# Fitting a nanobody to a helical face of mixed charge and grease

How does a binder hold a surface that offers greasy side chains, lysines and acidic residues almost side by side? Greasy groups want to be covered by greasy or aromatic partners, while charges want an opposite charge or a polar partner. A side chain that suits one patch may be wrong a few residues away. That is the problem posed by this target, a carboxymuconolactone decarboxylase-like domain-containing protein from Bacillota, whose contact surface is mostly helical.

The binder is a nanobody, a single antibody domain that reaches its target mainly through three loops. Every structure and outcome here is computed, not measured, and real binding may differ.

Target sequence: MSYIDERKENGEMNKELVKSAPEIMKAFGDLHAEYTKESATTLVEKEMVALGISITIKCIPCMLAHITSFKKAGGTREQLVDVIKTCILMNGGPGTAYGAKALKMYDELD

Starting nanobody: QVQLVESGGGLVQAGGSLRLSCAASGSISSYYAVGWYRQAPGKQRELVAAILSDGNINYADSVKGRFTLSRDNAKNTVYLQMNSLKPEDTAVYYCNVLYFFEYWGQGTQVTVSS

Predicted starting complex, target first:
Amino acid sequence: MSYIDERKENGEMNKELVKSAPEIMKAFGDLHAEYTKESATTLVEKEMVALGISITIKCIPCMLAHITSFKKAGGTREQLVDVIKTCILMNGGPGTAYGAKALKMYDELD
Amino acid sequence: QVQLVESGGGLVQAGGSLRLSCAASGSISSYYAVGWYRQAPGKQRELVAAILSDGNINYADSVKGRFTLSRDNAKNTVYLQMNSLKPEDTAVYYCNVLYFFEYWGQGTQVTVSS
Repeated sequence: MSYIDERKENGEMNKELVKSAPEIMKAFGDLHAEYTKESATTLVEKEMVALGISITIKCIPCMLAHITSFKKAGGTREQLVDVIKTCILMNGGPGTAYGAKALKMYDELD
Repeated sequence: QVQLVESGGGLVQAGGSLRLSCAASGSISSYYAVGWYRQAPGKQRELVAAILSDGNINYADSVKGRFTLSRDNAKNTVYLQMNSLKPEDTAVYYCNVLYFFEYWGQGTQVTVSS
């Protein structure tokens, strides 16, 4: 199953969560909207931090979402490689394993 | 849940213009990104233009200077003004929003004849 397919599946599952818990999911969406407002960091910089965290905690759904956001904001493959270097420095083997997955997501997702 | 409805597609002669509209059921001012992708037969879907939450607009290099993305927050509608159309712009155009989740419209066909 491709990462495009996995991202689509995650989206469908999340629709059911929103139906089941609309108030908390709205509050979470509002938190996300606040996070993306203009601030001291650009959207690309914010997504680079989020990707570093997502790789470190090994959250595949988070990585799929943040690669998507990163690419939409104009994030480059070279910038992603630099995030992965930080993950390798700080996490070792898991940084390589999940870093490789993040690169493949970047190359596959539209 | 976000619902997206595209309109404004059709057949146009090369050099002509079209304006695509995408009406959203939710507030578009809170979306991380809102814009348009296109897919020609046998090709991968590609970004055309997106407005980001910081107000910046990203355009594909192939459409810069010819296409203009704008939004009307009061109407929850995003517009793609397509000028100087070329046969290679022929594709199904999809409205796309990214809030917490990514949502796609059903698509509207744009056909540019030579």

Residue numbers count straight along each chain and do not follow an antibody numbering scheme. Each variant is compared with the current lead, the best design so far, which at first is the starting nanobody.

## The third loop over Gly29 and Phe28

The first variant makes the substitution tyrosine 99 to arginine. In the binder's third loop, Tyr99 packs against the target's Gly29 and hydrogen-bonds to that residue's backbone. Could this substitution cost the binder some of its grip on the target? No, the predicted grip stays about as before, and the current lead is kept. Arg99 now makes only slight contact with the target's His32. The lost contacts at Gly29 would suggest a penalty, so the contacts alone do not explain the even result.

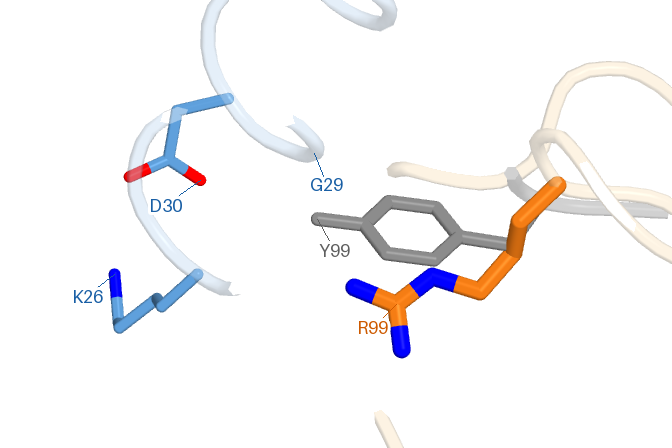
Close-up of tyrosine 99 to arginine, with the old side chain in gray, the new one in orange and target residues Lys26, Gly29 and Asp30 in blue. Only one of the repeated predictions is pictured each time, with dashes for its possible hydrogen bonds; the text counts only contacts that most of the models share.

Next door, Phe100 packs on Met25 and Phe28 of the target, a greasy pair. The substitution is phenylalanine 100 to arginine. Will the target be bound less tightly after it? Yes, less tightly, according to the prediction, so the lead stands. The model cannot place the new interface with confidence. A likely reason is that a charged side chain is a poor replacement for an aromatic ring against greasy neighbors.

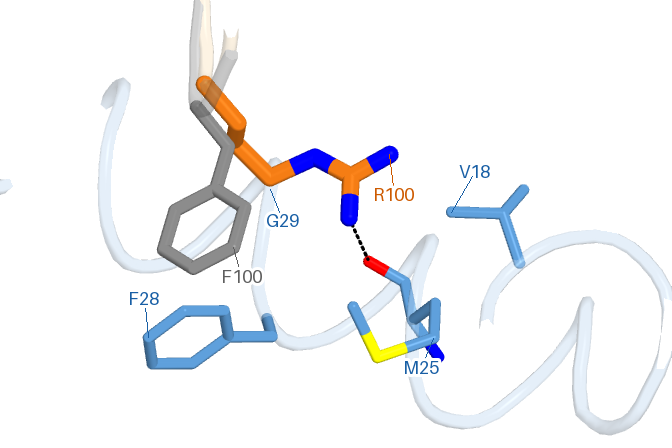
Close-up of phenylalanine 100 to arginine, with target residues Val18, Met25, Phe28 and Gly29.

## The second loop from Lys72 to Leu43

Asn58, at the edge of the second loop, hydrogen-bonds to the backbone of the target's Lys72. This variant carries asparagine 58 to tryptophan. What is the expected binding outcome? Probably diminished binding, and the substitution is dropped. No trustworthy arrangement emerges for Trp58. The small polar amide has been exchanged for a much larger, mostly greasy ring system, which probably cannot take over the same role in the same space.

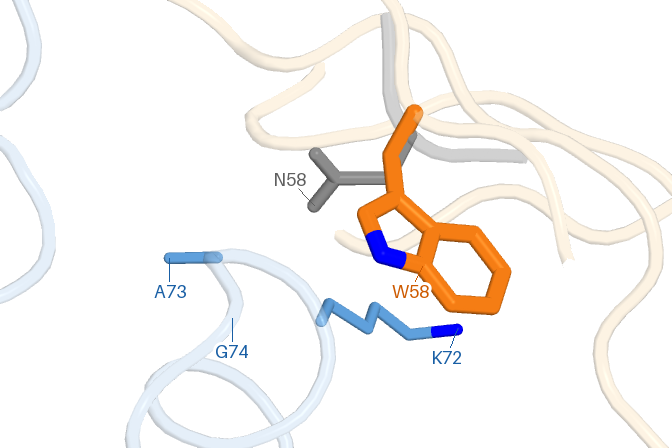
Close-up of asparagine 58 to tryptophan, laid onto the earlier design's pose, with target residues Lys72, Ala73 and Gly74.

Ser53 forms hydrogen bonds with both the side chain and the backbone of the target's Thr36. The substitution is serine 53 to alanine, which removes the hydroxyl group. Pick the right word for this variant's predicted binding: stronger or weaker? Neither; about equal, so the lead does not change. Ala53 only grazes Thr36 and Leu43, while the binder's Tyr32 gains a hydrogen bond to the target's Glu47. That gain may offset the loss.

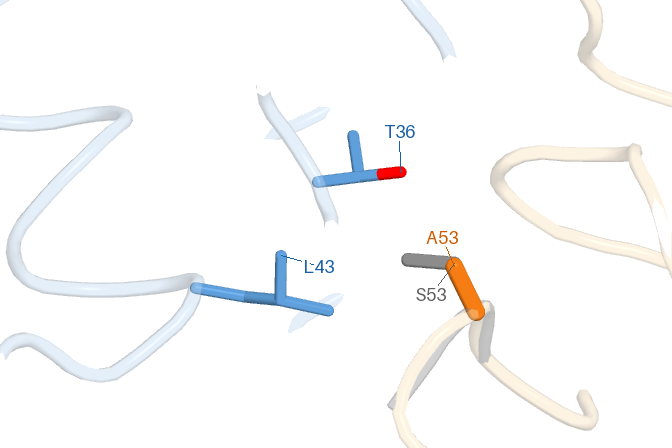
Close-up of serine 53 to alanine, with target residues Thr36 and Leu43.

Asp54 packs against the target's Leu43, an acidic residue beside a greasy one. The substitution is aspartate 54 to phenylalanine. Could it cost the binder some of its grip? Yes, the grip is predicted to loosen, and the lead remains. This is a surprise if one looks only at Leu43, which should welcome a greasy partner. The model offers no reliable view of Phe54, so whether its bulk or the missing charge is at fault stays open.

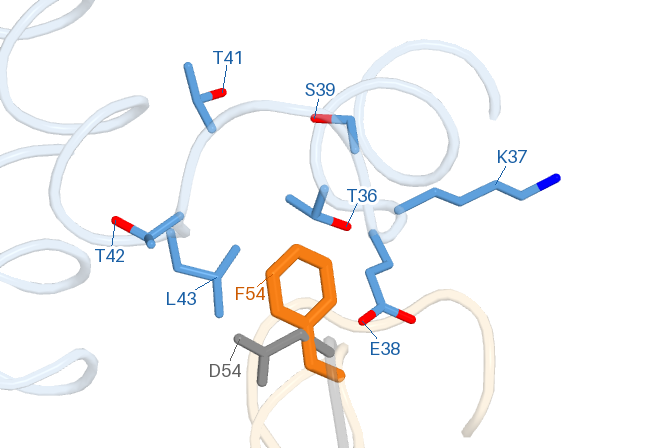
Close-up of aspartate 54 to phenylalanine, with target residues Thr36, Lys37, Glu38, Ser39, Thr41, Thr42 and Leu43.

## The second and third loops between Thr36 and Lys72

Back in the third loop, Leu98 packs on Ser69 and Lys72 of the target. The substitution is leucine 98 to tyrosine. Will the target be bound less tightly? No, more tightly, the model predicts, and this variant becomes the current lead. Tyr98 packs on Thr68 and Lys72 and hydrogen-bonds to the backbone of Ala65. Elsewhere, the binder's Ala33 now packs on the target's Lys72, and the binder's Asp54 on the target's Glu38. Tyrosine probably suits this mixed patch because it pairs a broad ring with a polar hydroxyl.

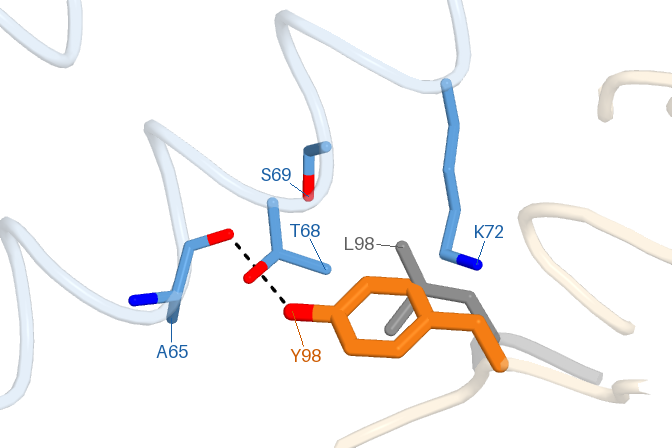
Close-up of leucine 98 to tyrosine, with target residues Ala65, Thr68, Ser69 and Lys72.

With Tyr98 in place, position 53 is changed again, this time serine 53 to histidine. The serine still hydrogen-bonds to the side chain and backbone of Thr36. What is the expected binding outcome? Probably greatly diminished binding, and the lead is unchanged. The predicted complex is too uncertain to assign contacts to His53. Since the smaller alanine was tolerated here in the starting design, the bulk of histidine is a plausible culprit.

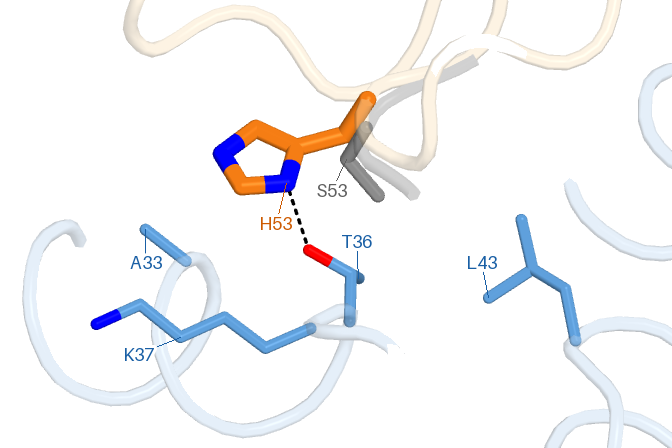
Close-up of serine 53 to histidine, with target residues Ala33, Thr36, Lys37 and Leu43.

Leu52 packs on the target's Leu43, Lys72 and Ala73. The substitution is leucine 52 to isoleucine, which keeps the size and greasiness but moves the branch closer to the backbone. Pick the right word for this variant's predicted binding: stronger or weaker? Weaker, so leucine stays. The interface can no longer be modeled with confidence. With so little else altered, the shape of the side chain probably matters.

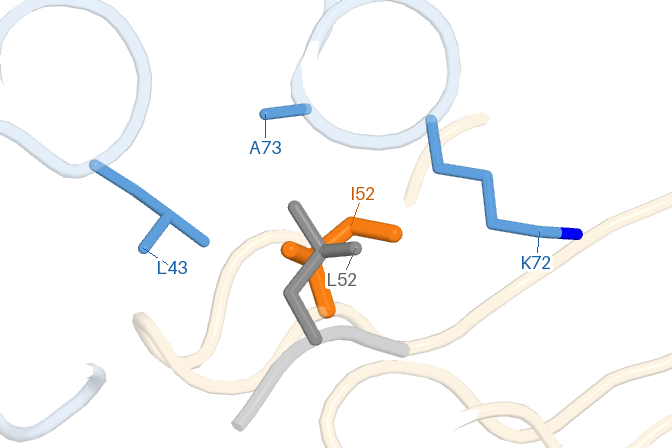
Close-up of leucine 52 to isoleucine, with target residues Leu43, Lys72 and Ala73.

Asn58 still hydrogen-bonds to the backbone of Lys72. The substitution is asparagine 58 to aspartate, nearly identical in size but negatively charged. Could it cost the binder some of its grip? Yes, the grip is predicted to loosen greatly, and the lead is kept. Asp58 has no dependable position in the model. Size can hardly be to blame, so the change from neutral amide to charged acid probably is, even with lysines nearby.

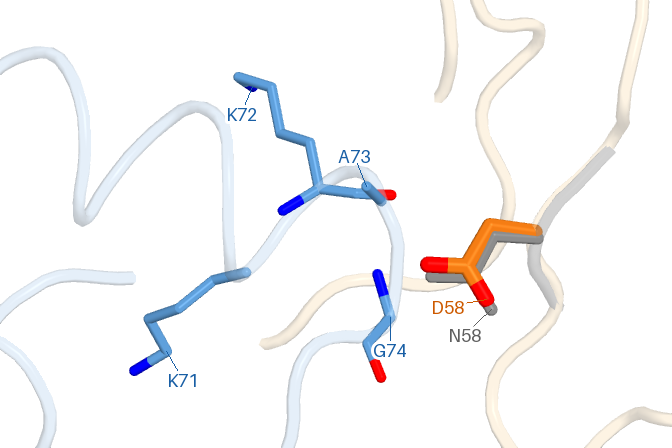
Close-up of asparagine 58 to aspartate, laid onto the earlier design's pose, with target residues Lys71, Lys72, Ala73 and Gly74.

Now the lead's own Tyr98 is tested, with its hydrogen bond to the Ala65 backbone and its packing on Thr68 and Lys72. The substitution is tyrosine 98 to proline. Will the target be bound less tightly? Yes, far less tightly by prediction, and Tyr98 stays. No clear interface is recovered. Proline has neither the aromatic ring nor the hydroxyl, and it also stiffens the backbone; any of these could contribute.

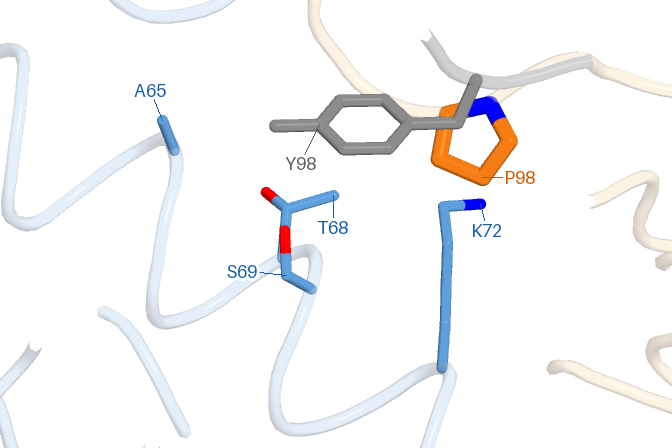
Close-up of tyrosine 98 to proline, laid onto the earlier design's pose, with target residues Ala65, Thr68, Ser69 and Lys72.

Glu102, near the end of the third loop, forms salt bridges with the target's Arg7 and Lys72, though it also lies close to Asp110, which has the same charge. The substitution is glutamate 102 to tyrosine. What is the expected binding outcome? Probably much poorer binding, so the glutamate is retained. The model does not settle on a pose. Tyrosine carries no negative charge to answer the two basic residues, which is the likeliest reason.

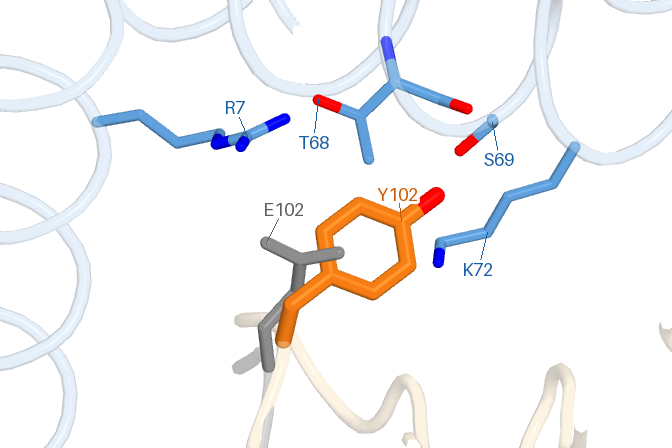
Close-up of glutamate 102 to tyrosine, laid onto the earlier design's pose, with target residues Arg7, Thr68, Ser69 and Lys72.

## The first and second loops around Leu43

Tyr32, in the first loop, is one of the busiest binder residues. It packs on the target's His32, Thr36, Leu43 and Ser69, and hydrogen-bonds to Glu47 and to the backbone of Ser69. The substitution is tyrosine 32 to arginine. Pick the right word for this variant's predicted binding: stronger or weaker? Weaker, by a wide margin, and the lead holds. The interface dissolves into uncertainty. Arginine could in principle pair with Glu47, but it lacks the aromatic ring that covers the other neighbors.

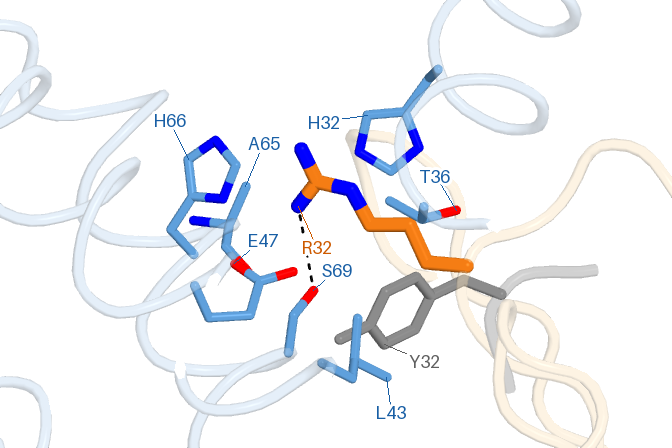
Close-up of tyrosine 32 to arginine, with target residues His32, Thr36, Leu43, Glu47, Ala65, His66 and Ser69.

Leu52, packed on Leu43, Lys72 and Ala73, is changed once more: leucine 52 to aspartate. Could this cost the binder some of its grip? Yes, a great deal of it, the prediction says, and the lead is unchanged. No contacts can be assigned with confidence. A charged group facing Leu43 and Ala73 is probably a poor match, whatever attraction Lys72 might offer.

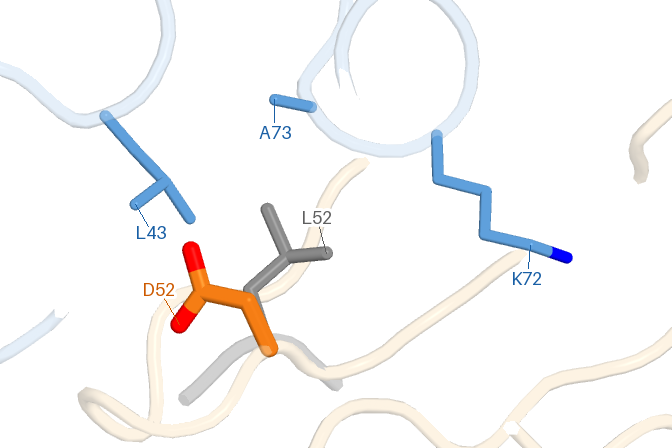
Close-up of leucine 52 to aspartate, laid onto the earlier design's pose, with target residues Leu43, Lys72 and Ala73.

## The third loop from His32 to Asn14

Tyrosine 99 to arginine returns, now in a lead that carries Tyr98. Tyr99 again packs on Gly29 and hydrogen-bonds to its backbone. Will the target be bound less tightly? No, more tightly, the model expects, and Arg99 joins Tyr98 in the current lead. This time Arg99 keeps both contacts with Gly29, and the neighboring Phe100 gains packing on the target's His32. The same substitution made no clear difference in the starting design, so its value seems to depend on the surrounding loop.

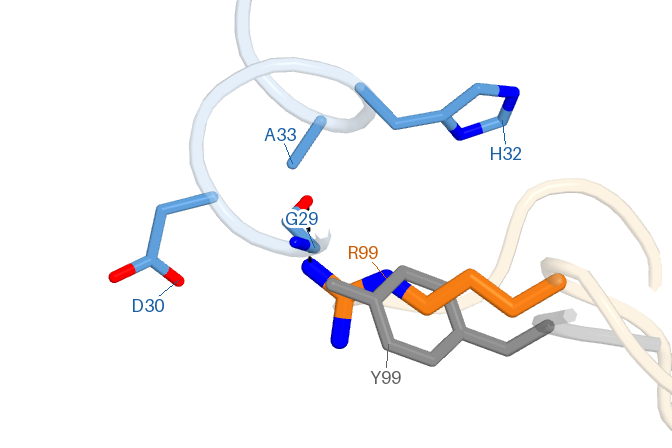
Close-up of tyrosine 99 to arginine in the later design, with target residues Gly29, Asp30, His32 and Ala33.

Phe101 packs on the target's Gly11, Asn14 and Val18. The substitution is phenylalanine 101 to leucine, a smaller greasy side chain. What is the expected binding outcome? Probably much improved binding, and Leu101 is carried forward with Tyr98 and Arg99. Leu101 packs on Asn14 and Lys15. Phe100 gives up His32 but packs on Val18 and Met25, and Glu102 is no longer crowded by Asp110. The smaller side chain may leave room for Phe100 to reach greasier neighbors.

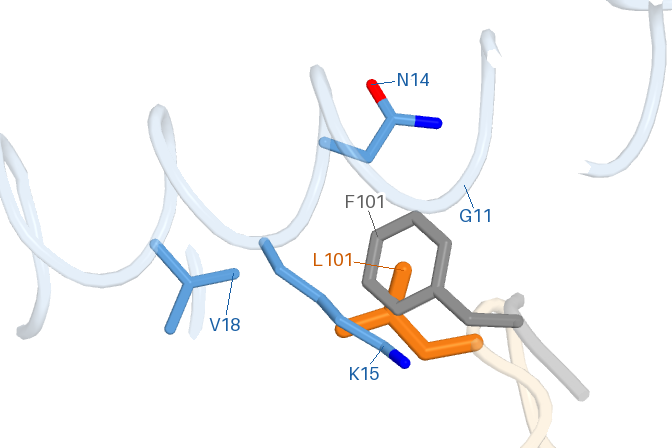
Close-up of phenylalanine 101 to leucine, with target residues Gly11, Asn14, Lys15 and Val18.

## The first loop beside Ser69 and Ala33

In the new lead, Tyr32 packs on His32, Thr36, Leu43 and Ser69 and hydrogen-bonds to the Ser69 backbone. The substitution is tyrosine 32 to tryptophan. Pick the right word for this variant's predicted binding: stronger or weaker? Weaker, so tyrosine remains. Trp32 keeps all the packing and adds Lys72 and Ala73, and Tyr98 gains a hydrogen bond to Ser69. But residue 32 loses its own hydrogen bond, and the binder's Ala33, Ser53 and Asp54 lose packing on Lys72, Thr36 and Glu38. The larger ring probably disturbs its neighbors.

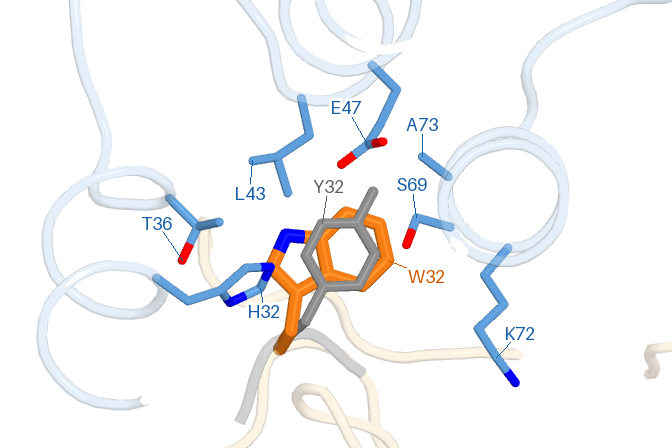
Close-up of tyrosine 32 to tryptophan, with target residues His32, Thr36, Leu43, Glu47, Ser69, Lys72 and Ala73.

Ser30 sits at the margin, only just meeting the target's Ala33. The substitution is serine 30 to arginine. Could it cost the binder some of its grip? No, the predicted grip is about the same, and the lead stays as it is. Arg30 has the same marginal contact with Ala33. The added length and charge seem to find no useful partner.

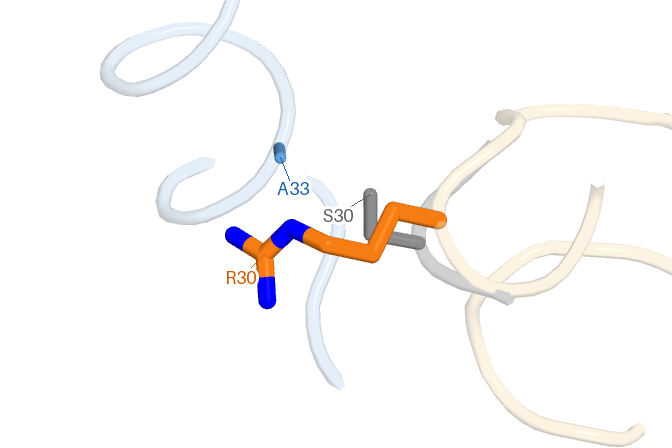
Close-up of serine 30 to arginine, with target residue Ala33.

## The second and third loops at Lys72

Leucine 52 to isoleucine comes back in the improved lead, where Leu52 still packs on Leu43, Lys72 and Ala73. Will the target be bound less tightly? Yes, far less tightly by prediction, and leucine stays. Here the contacts are visible: Ile52 packs only on Lys72. Ser53 loses its hydrogen bond to the Thr36 backbone and its packing there, and Tyr37 loses its packing on Asp110. A new hydrogen bond from Tyr98 to Ser69 does not make up for this. The different branching probably fits the patch less well.

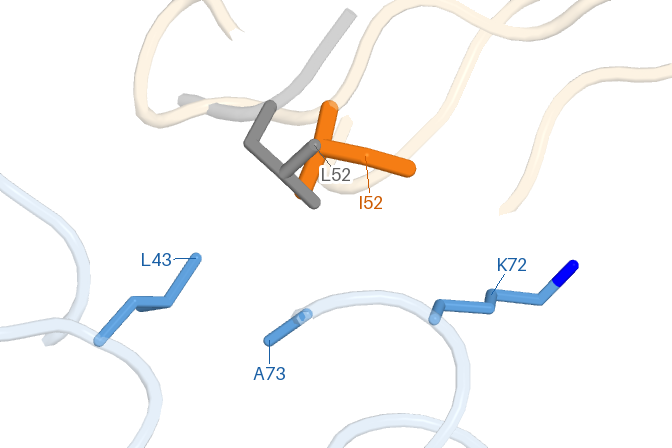
Close-up of leucine 52 to isoleucine in the later design, with target residues Leu43, Lys72 and Ala73.

Tyr98 now packs on Thr68, Ser69 and Lys72 and hydrogen-bonds to the Ala65 backbone. The substitution is tyrosine 98 to glutamate. What is the expected binding outcome? Probably unchanged binding, so the lead is not replaced. Glu98 forms a salt bridge with Lys72 and a hydrogen bond to Ser69. An attraction between opposite charges may stand in for the ring's packing and its hydrogen bond.

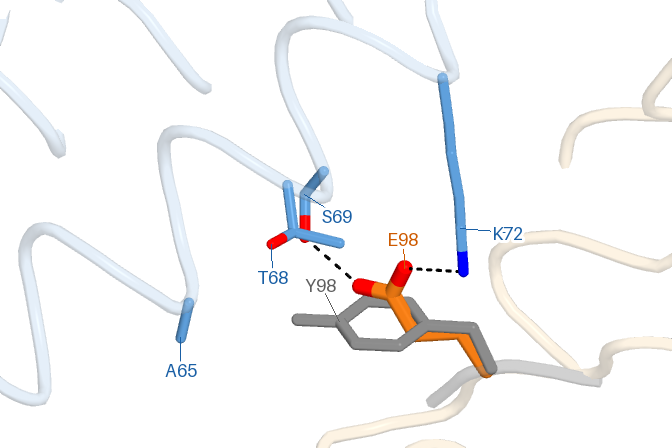
Close-up of tyrosine 98 to glutamate, with target residues Ala65, Thr68, Ser69 and Lys72.

## What this target wants from a binder

The best design overall carries three substitutions: leucine 98 to tyrosine, tyrosine 99 to arginine and phenylalanine 101 to leucine. Its binding is predicted to be far better than that of the starting nanobody.

Final nanobody: QVQLVESGGGLVQAGGSLRLSCAASGSISSYYAVGWYRQAPGKQRELVAAILSDGNINYADSVKGRFTLSRDNAKNTVYLQMNSLKPEDTAVYYCNVYRFLEYWGQGTQVTVSS

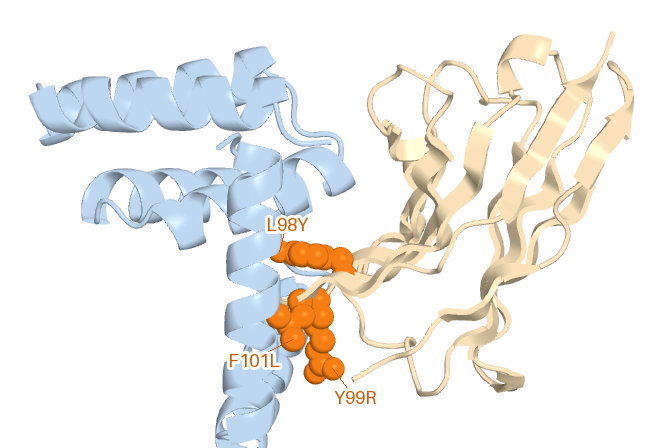
The whole final complex, with the target in pale blue, the binder in pale orange and the side chains that differ from the start as orange spheres.

The predictions favor a greasy and aromatic core framed by well-placed polar and charged groups. At position 32 they favor tyrosine, whose ring packs among His32, Thr36, Leu43 and Ser69 while it hydrogen-bonds to the Ser69 backbone; tryptophan and arginine both fare worse. At position 52 they favor leucine specifically, since isoleucine fails in two designs and aspartate fails badly. Position 100 wants an aromatic ring over Val18, Met25 and Phe28, not a charge, and position 101 does better with leucine than with the larger phenylalanine.

Around Lys72, position 98 accepts either tyrosine or glutamate about equally, whereas proline is strongly disfavored. Position 58 wants the neutral amide of asparagine, because neither a large ring nor an acid replaces it. Glu102 should keep its negative charge, which in the final design forms a salt bridge with Lys72. Position 53 should stay small, and Asp54 is better left alone, although the reason is unclear.

Arginine at position 99 is a conditional gain: neutral in the starting design, helpful once Tyr98 is present. In the final design it also forms a salt bridge with the target's Asp30. Position 30 hardly matters in the one change tried. Tyr37, Gln44, Arg45, Asn96 and Tyr103 also touch the target in the final model, but none was varied, so their importance remains untested.

What to avoid, then, is charge against the greasy patches, bulk at positions 53 and 58, and the assumption that similar side chains are interchangeable.